Researcher: The target is a barstar family protein from an unclassified Microcella: MHLLPPDEVRLVRGAQCKTRAGLFNEFSAALQFPWYFGHNWDAFDECLHDVGEWMIEAKSLTVVISESSMLLTDEESESEFHVFTRIMRRVVRFDAAESEWLGQNFAHFVPLSLVLIESADKIEGVSNRWTSSGP

The starting minibinder is: MKKKKKLTKKERERAERELLEASAEVMRMLSNGESREKIKEKLKKIRKLASMLDDSGIYILSYDPQ

Backbone model:
């Protein structure tokens, strides 16, 4: 008999992420970012890459974002969304080889997957925003 | 060393369909104010199905808000 390793799944409510501040608060709460999380994109990026520091038993993490069309829609410019998507693409492609190259060990590496959920009448807009945020 | 399991086309289509259904249920549960415990159970199903699809790491899923 063998046990499947525990996998983590966390819900981020897109409706709470209309602004940058809201997004940082929602992700921090959902993913239990450490107390020293500075509320800026560089800190966000590092915390996402480092979730294995506090999710010590997790073999993987899936982040599910509900109402994904609402992400950063109250920000003045689309540039905040472009930074967010660039970070997320980097994080989901971050692998064990990159972790080892940066001096981390395999016990701290937790691969991350992202699931974006939205209603059928809004999903084309979500897909277009993510595509236009390129590459 | 775990052996990667490859899905048939029909298995992939079924998993994607179940993801759509699970996503719709999560949104309904949130709208109805259902407990965090019940929502968490459905999120685990989404995670399981998403991990079976393991190709891009970013999945864009729609649901019918009927």
């Amino acid at each position: 008999m063998h046990l499947l390793p525990p996998d983590e799944v966390r819900l981020v409510r897109g409706a709470q992420c209309k602004t940058r501040a809201g997004l940082f608060n929602e992700f921090s709460a959902a993913l239990q970012f450490p107390w020293y999380f500075g509320h800026n994109w560089d800190a966000f990026d590092e915390c996402l890459h480092d979730v294995g520091e506090w999710m010590i038993e997790a073999k993987s993490l899936t982040v599910v974002i509900s109402e994904s069309s609402m992400l950063l829609t109250d920000e003045e410019s689309e540039s905040e969304f472009h930074v967010f998507t660039r970070i997320m693409r980097r994080v989901v492609r971050f692998d064990a080889a990159e972790s080892e190259w940066l001096g981390q060990n395999f016990a701290h590496f937790v691969p991350l997957s992202l699931v974006l959920i939205e209603s059928a009448d809004k999903i084309e807009g979500v897909s277009n925003r993510w595509t236009s945020s390129g590459p | 060393m775990k052996k990667k399991k490859k899905l048939t086309k029909k298995e992939r289509e079924r998993a994607e369909r179940e993801l759509l259904e699970a996503s719709a249920e999560v949104m309904r549960m949130l709208s109805n104010g259902e407990s965090r415990e019940k929502i968490k159970e459905k999120l685990k199903k989404i995670r399981k199905l998403a991990s079976m699809l393991d190709d891009s790491g970013i999945y864009i899923l729609s649901y019918d808000p009927q």

Modeller: All structures and binding outcomes here are computed predictions, with no measurements behind them.

Researcher: Estimate whether I60->F in the binder improves, impairs or maintains binding.

Modeller: It likely maintains it. I60, on the binder's strand, rests against target L116 and I123. Phenylalanine keeps both and also reaches V126, S127 and W130, but the wider contact brings no clear gain, so the starting design remains the current lead.

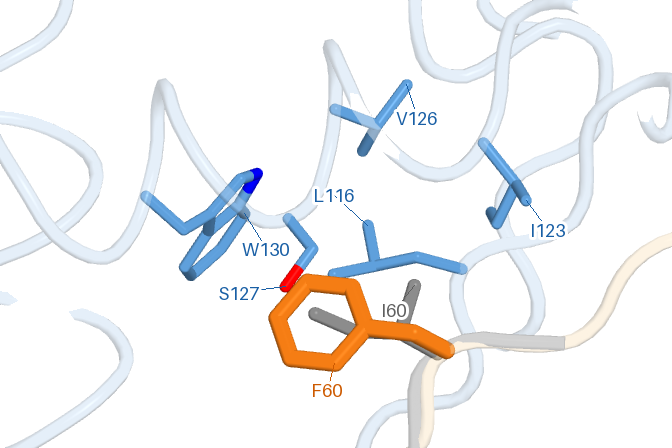
Binder I60->F, with the old side chain gray, the new one orange, and target L116, I123, V126, S127 and W130 blue. Dashes in these pictures mark polar contacts in a single prediction; the description keeps to bonds found in a majority of the models.

Researcher: After S51->Y, does binding go down?

Modeller: Yes, it is predicted to fall. S51, in the binder's second helix, has no stable contact with the target, and with tyrosine the binder cannot be placed reliably. The contacts don't explain this loss.

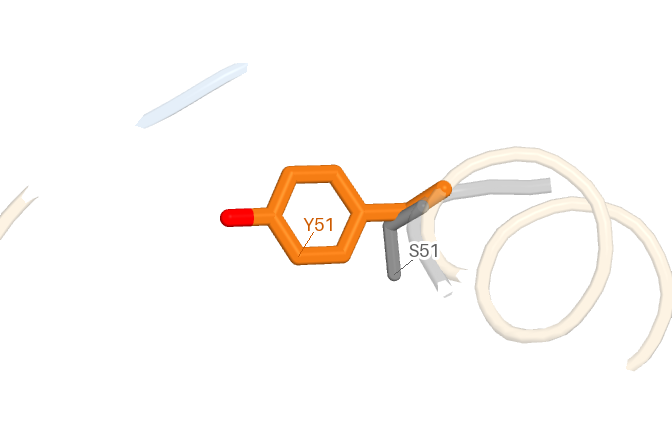
Binder S51->Y laid onto the earlier pose, with no target residue near enough to draw.

Researcher: Does L43->K improve complementarity with the target?

Modeller: No, predicted binding worsens. L43 extends from the second helix onto target V9, L11 and V64, while the lysine design has no dependable bound position. This hydrophobic patch probably cannot compensate for burying a charge.

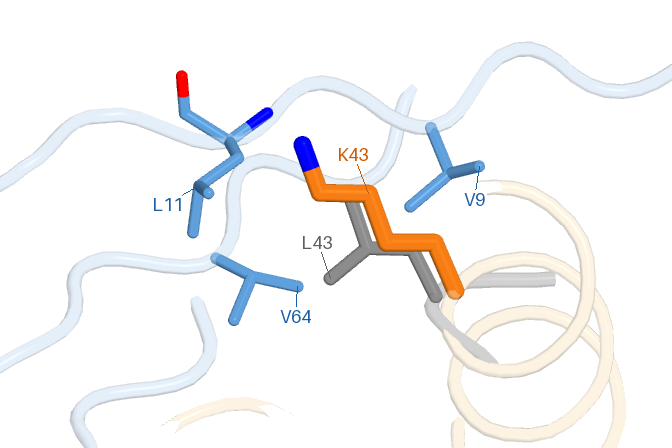
Binder L43->K laid onto the earlier pose, beside target V9, L11 and V64.

Researcher: Is Y59->N likely to help, hurt or make no difference?

Modeller: It likely makes little difference, and the current lead keeps tyrosine. Both residues form the same backbone hydrogen bonds with target L114 and L116. Strands pair through their main chains, which may be why such a different side chain is tolerated.

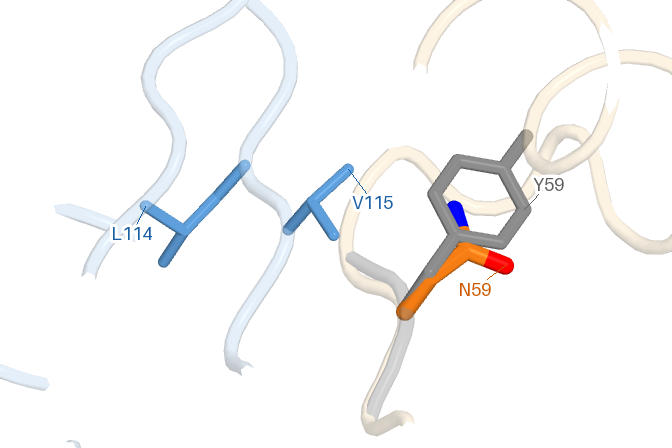
Binder Y59->N beside target L114 and V115.

Researcher: Does binding weaken with I58->Q?

Modeller: Yes, it is expected to weaken. I58, on the strand, lies against target R89, V92 and L114, and glutamine leaves the docking uncertain. A polar amide seems a poor substitute beside valine, leucine and the hydrocarbon stretch of an arginine.

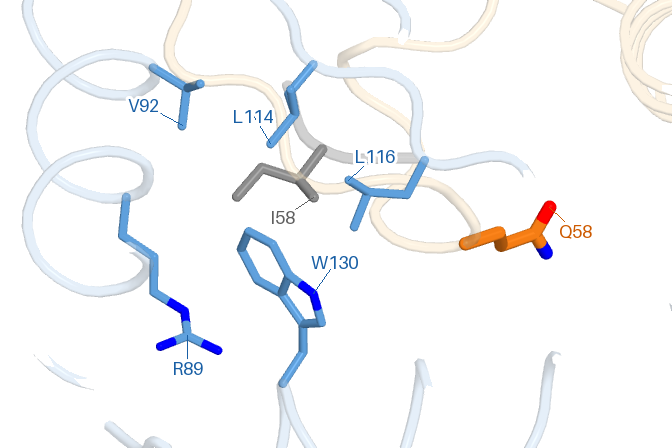
Binder I58->Q laid onto the earlier pose, among target R89, V92, L114, L116 and W130.

Researcher: Does M27->D give a better fit?

Modeller: No, modelled binding worsens. M27, in the first helix, touches target S66, E67 and I117. With aspartate, no convincing complex emerges. It plausibly loses nonpolar contact while bringing a negative charge near the target's E67.

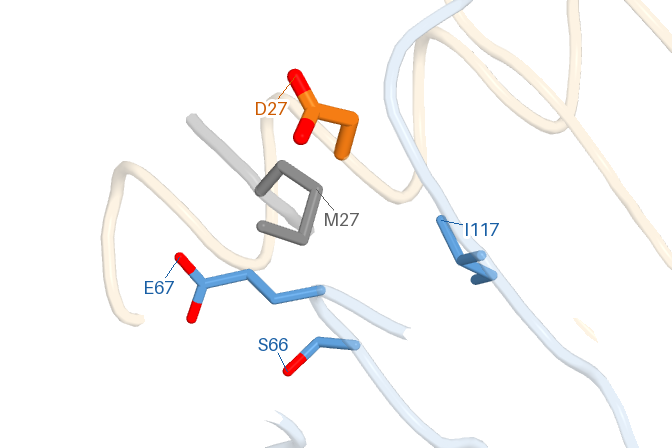
Binder M27->D beside target S66, E67 and I117.

Researcher: What is your estimate for Y63->M: stronger, weaker or similar binding?

Modeller: Likely weaker. Y63, on the strand, lies across target I117, E118 and S119, and its backbone hydrogen-bonds to those of E118 and A120. The methionine design has no reliable placement, suggesting that a flexible hydrophobic chain cannot stand in for the tyrosine ring.

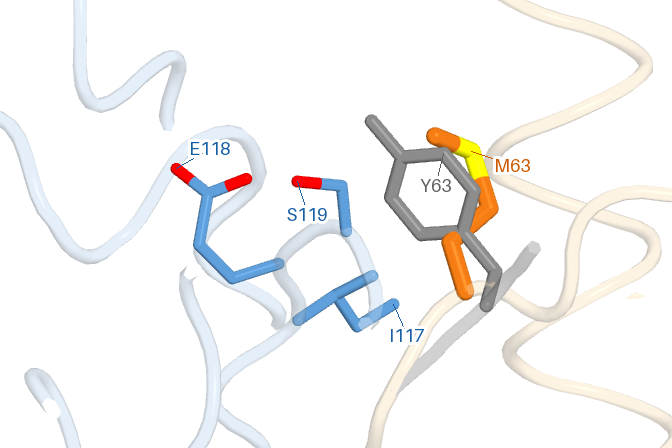
Binder Y63->M beside target I117, E118 and S119.

Researcher: Does binding drop after S62->I?

Modeller: Yes, a drop is predicted. The small S62 on the strand sits against target A120 and I123, and with isoleucine the binding mode becomes unclear. Although those neighbours are nonpolar, there may be too little room for a branched side chain.

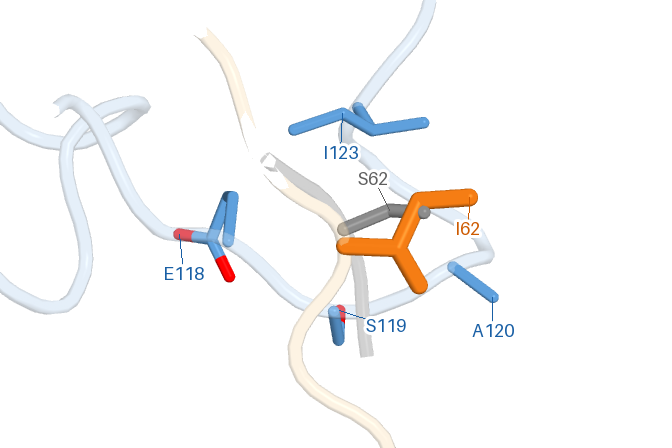
Binder S62->I beside target E118, S119, A120 and I123.

Researcher: Does I60->L improve complementarity?

Modeller: No, computed binding is about unchanged, so isoleucine stays. Leucine retains target L116 and I123 and adds V126 and S127. Taken with phenylalanine, this suggests the site accepts several hydrophobic shapes without rewarding extra reach.

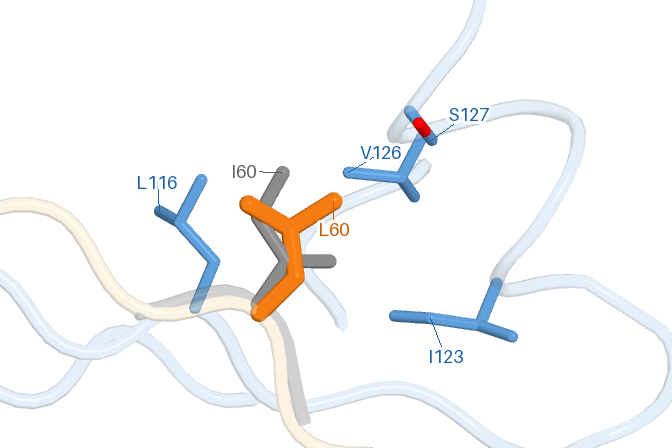
Binder I60->L beside target L116, I123, V126 and S127.

Researcher: Would Y63->N improve, impair or maintain binding?

Modeller: It likely impairs it. Tyrosine's contact with target I117, E118 and S119 gives way to an uncertain arrangement. Asparagine can form hydrogen bonds, but is probably too small and polar to cover that surface.

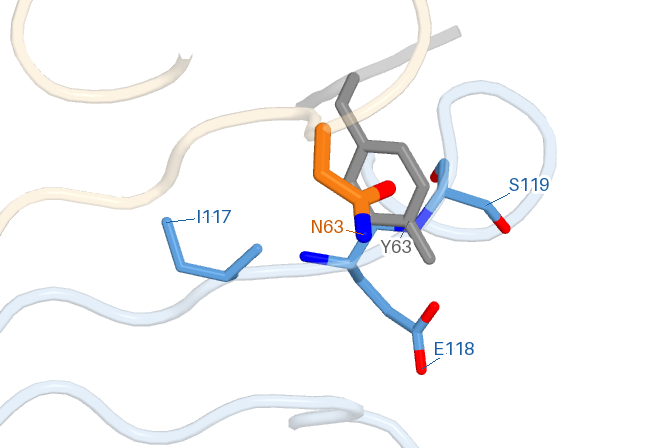
Binder Y63->N beside target I117, E118 and S119.

Researcher: With Y63->K, does binding decline?

Modeller: Yes, in the prediction it does, and the binder has no well-defined position. Lysine is long, but it is charged and lacks the flat face that tyrosine presumably offers target I117, E118 and S119.

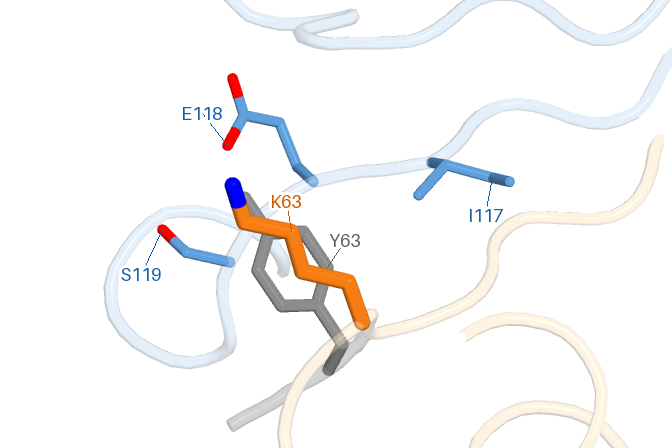
Binder Y63->K beside target I117, E118 and S119.

Researcher: Does L61->V make the interface fit better?

Modeller: Yes, predicted binding improves, and this design becomes the current lead. Valine keeps the backbone hydrogen bonds to target L116 and E118 but gives up leucine's contact with V115, so the contacts alone don't explain the gain. Beta-branched residues favor strands, and valine may steady the shape needed for pairing.

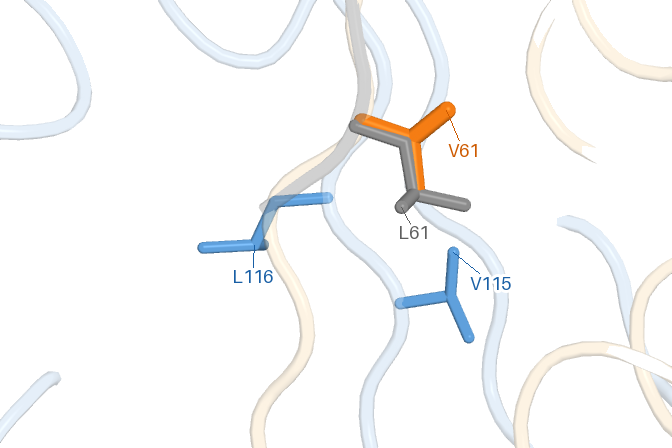
Binder L61->V beside target V115 and L116.

Researcher: On that lead, estimate the effect of Y63->R.

Modeller: It likely impairs binding severely. Where tyrosine covered target I117, E118 and S119, arginine yields no trustworthy complex. A positive charge might seem to suit E118, but it apparently cannot make up for the ring.

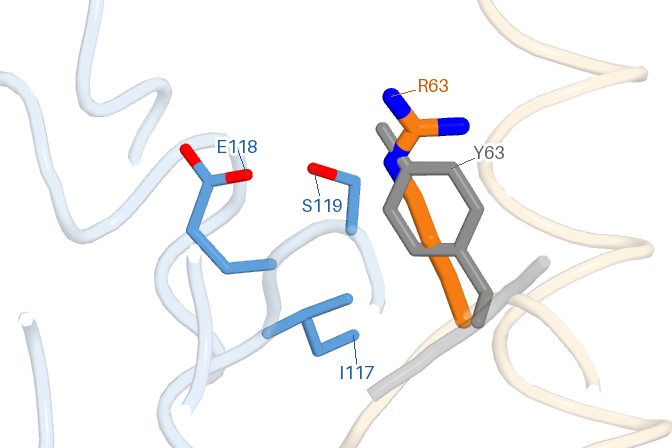
Binder Y63->R beside target I117, E118 and S119.

Researcher: Does Y63->K lower binding now that the binder carries V61?

Modeller: Yes, expected binding falls again. Replacing the tyrosine over target I117, E118 and S119 still leaves the docking unresolved, so the valine does not rescue this substitution.

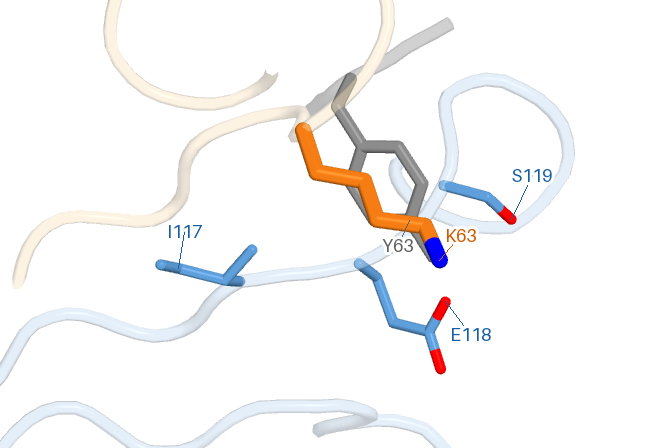
Binder Y63->K with target I117, E118 and S119.

Researcher: Does M27->R complement the target better?

Modeller: No, modelled binding worsens. In the current lead, M27 touches target S66 and E67, whereas arginine finds no lasting partner despite the nearby glutamate. Binder S23 also loses target I117, and binder R47 loses target V9. Since both charges fare worse here, methionine's nonpolar packing may be what matters.

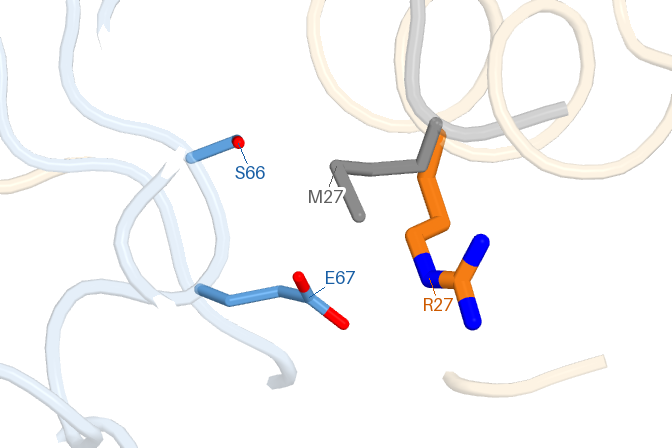
Binder M27->R beside target S66 and E67.

Researcher: Should K44->S strengthen, weaken or preserve binding?

Modeller: It likely preserves it, and the current lead keeps lysine. At this second-helix position, both side chains only graze target V9, so there seems little to lose.

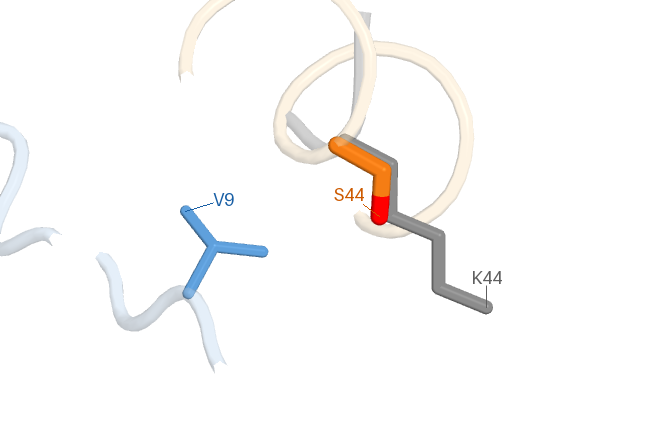
Binder K44->S beside target V9.

Researcher: After S62->G, does binding go down?

Modeller: No, it is predicted to rise greatly, making this the current lead. Serine sat against target A120 and I123, while glycine only brushes those two, E118 and S119. Elsewhere, binder I46 loses target V115, and binder K40 comes near the similarly charged target R10, neither an obvious benefit. Given that isoleucine was worse, removing the side chain may let the strand settle into a tight space.

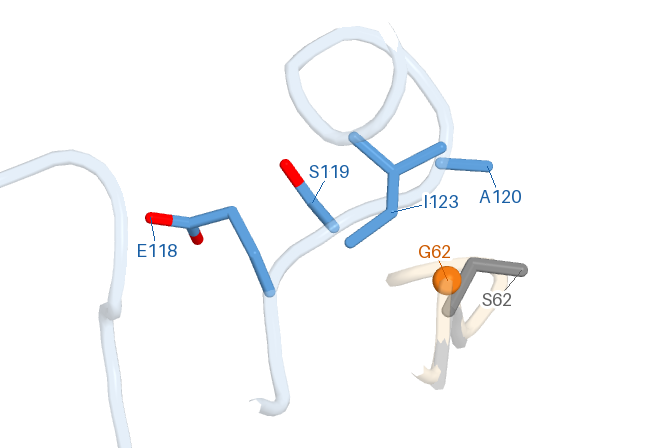
Binder S62->G beside target E118, S119, A120 and I123.

Researcher: Does R47->A improve the fit?

Modeller: Yes, computed binding improves, and the substitution joins the current lead. R47, in the second helix, touched target D7, V9 and T62, with a salt bridge to D7 and a hydrogen bond to its backbone. Alanine keeps only T62, while binder K44 now rests on target V9. Perhaps the smaller residue lets the helix seat better, outweighing the lost polar bonds.

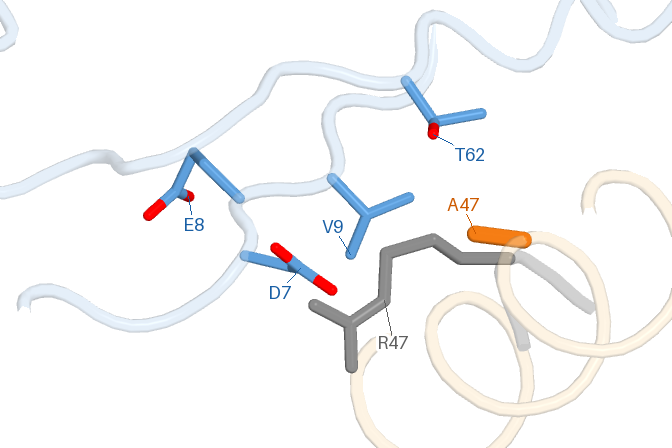
Binder R47->A beside target D7, E8, V9 and T62.

Researcher: Which design is best overall?

Modeller: The one carrying L61->V, S62->G and R47->A. Its interface is modelled with confidence, and it is predicted to bind far better than the start: MKKKKKLTKKERERAERELLEASAEVMRMLSNGESREKIKEKLKKIAKLASMLDDSGIYIVGYDPQ

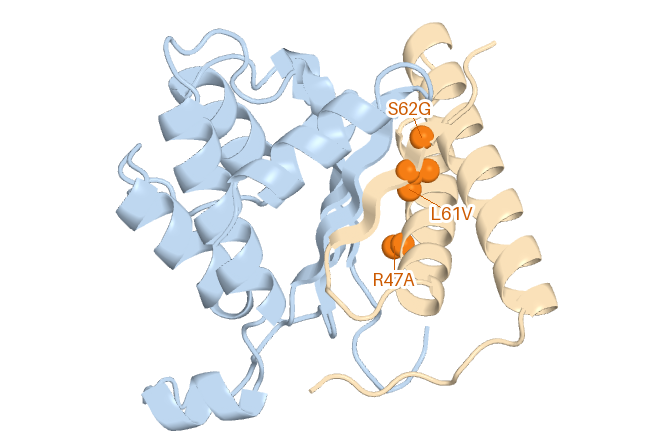
The final complex, with the target pale blue, the binder pale orange and the substitutions R47->A, L61->V and S62->G as orange spheres.

Researcher: What does this target want from a binder?

Modeller: The predictions favor a strand that pairs with the target's backbone, using binder G57, Y59, V61 and Y63 against target L114, L116, E118 and A120. Along it, they favor isoleucine at 58 against target V92 and L114, a hydrophobic residue at 60 facing target L116 and I123, strand-forming valine at 61, glycine at 62 and tyrosine at 63. Binder position 59 looks more forgiving.

From the helices, they favor leucine at 43 on target V9, L11 and V64, methionine at 27 by target S66 and E67, and a small alanine at 47 by target T62, even at the cost of a salt bridge. They argue against charges at binder positions 27 and 43, a polar residue at 58, tyrosine at 51, bulk at 62 and losing the ring at 63. Every predicted gain comes from a smaller side chain, which suggests that a well-seated strand and helix matter more here than added contacts.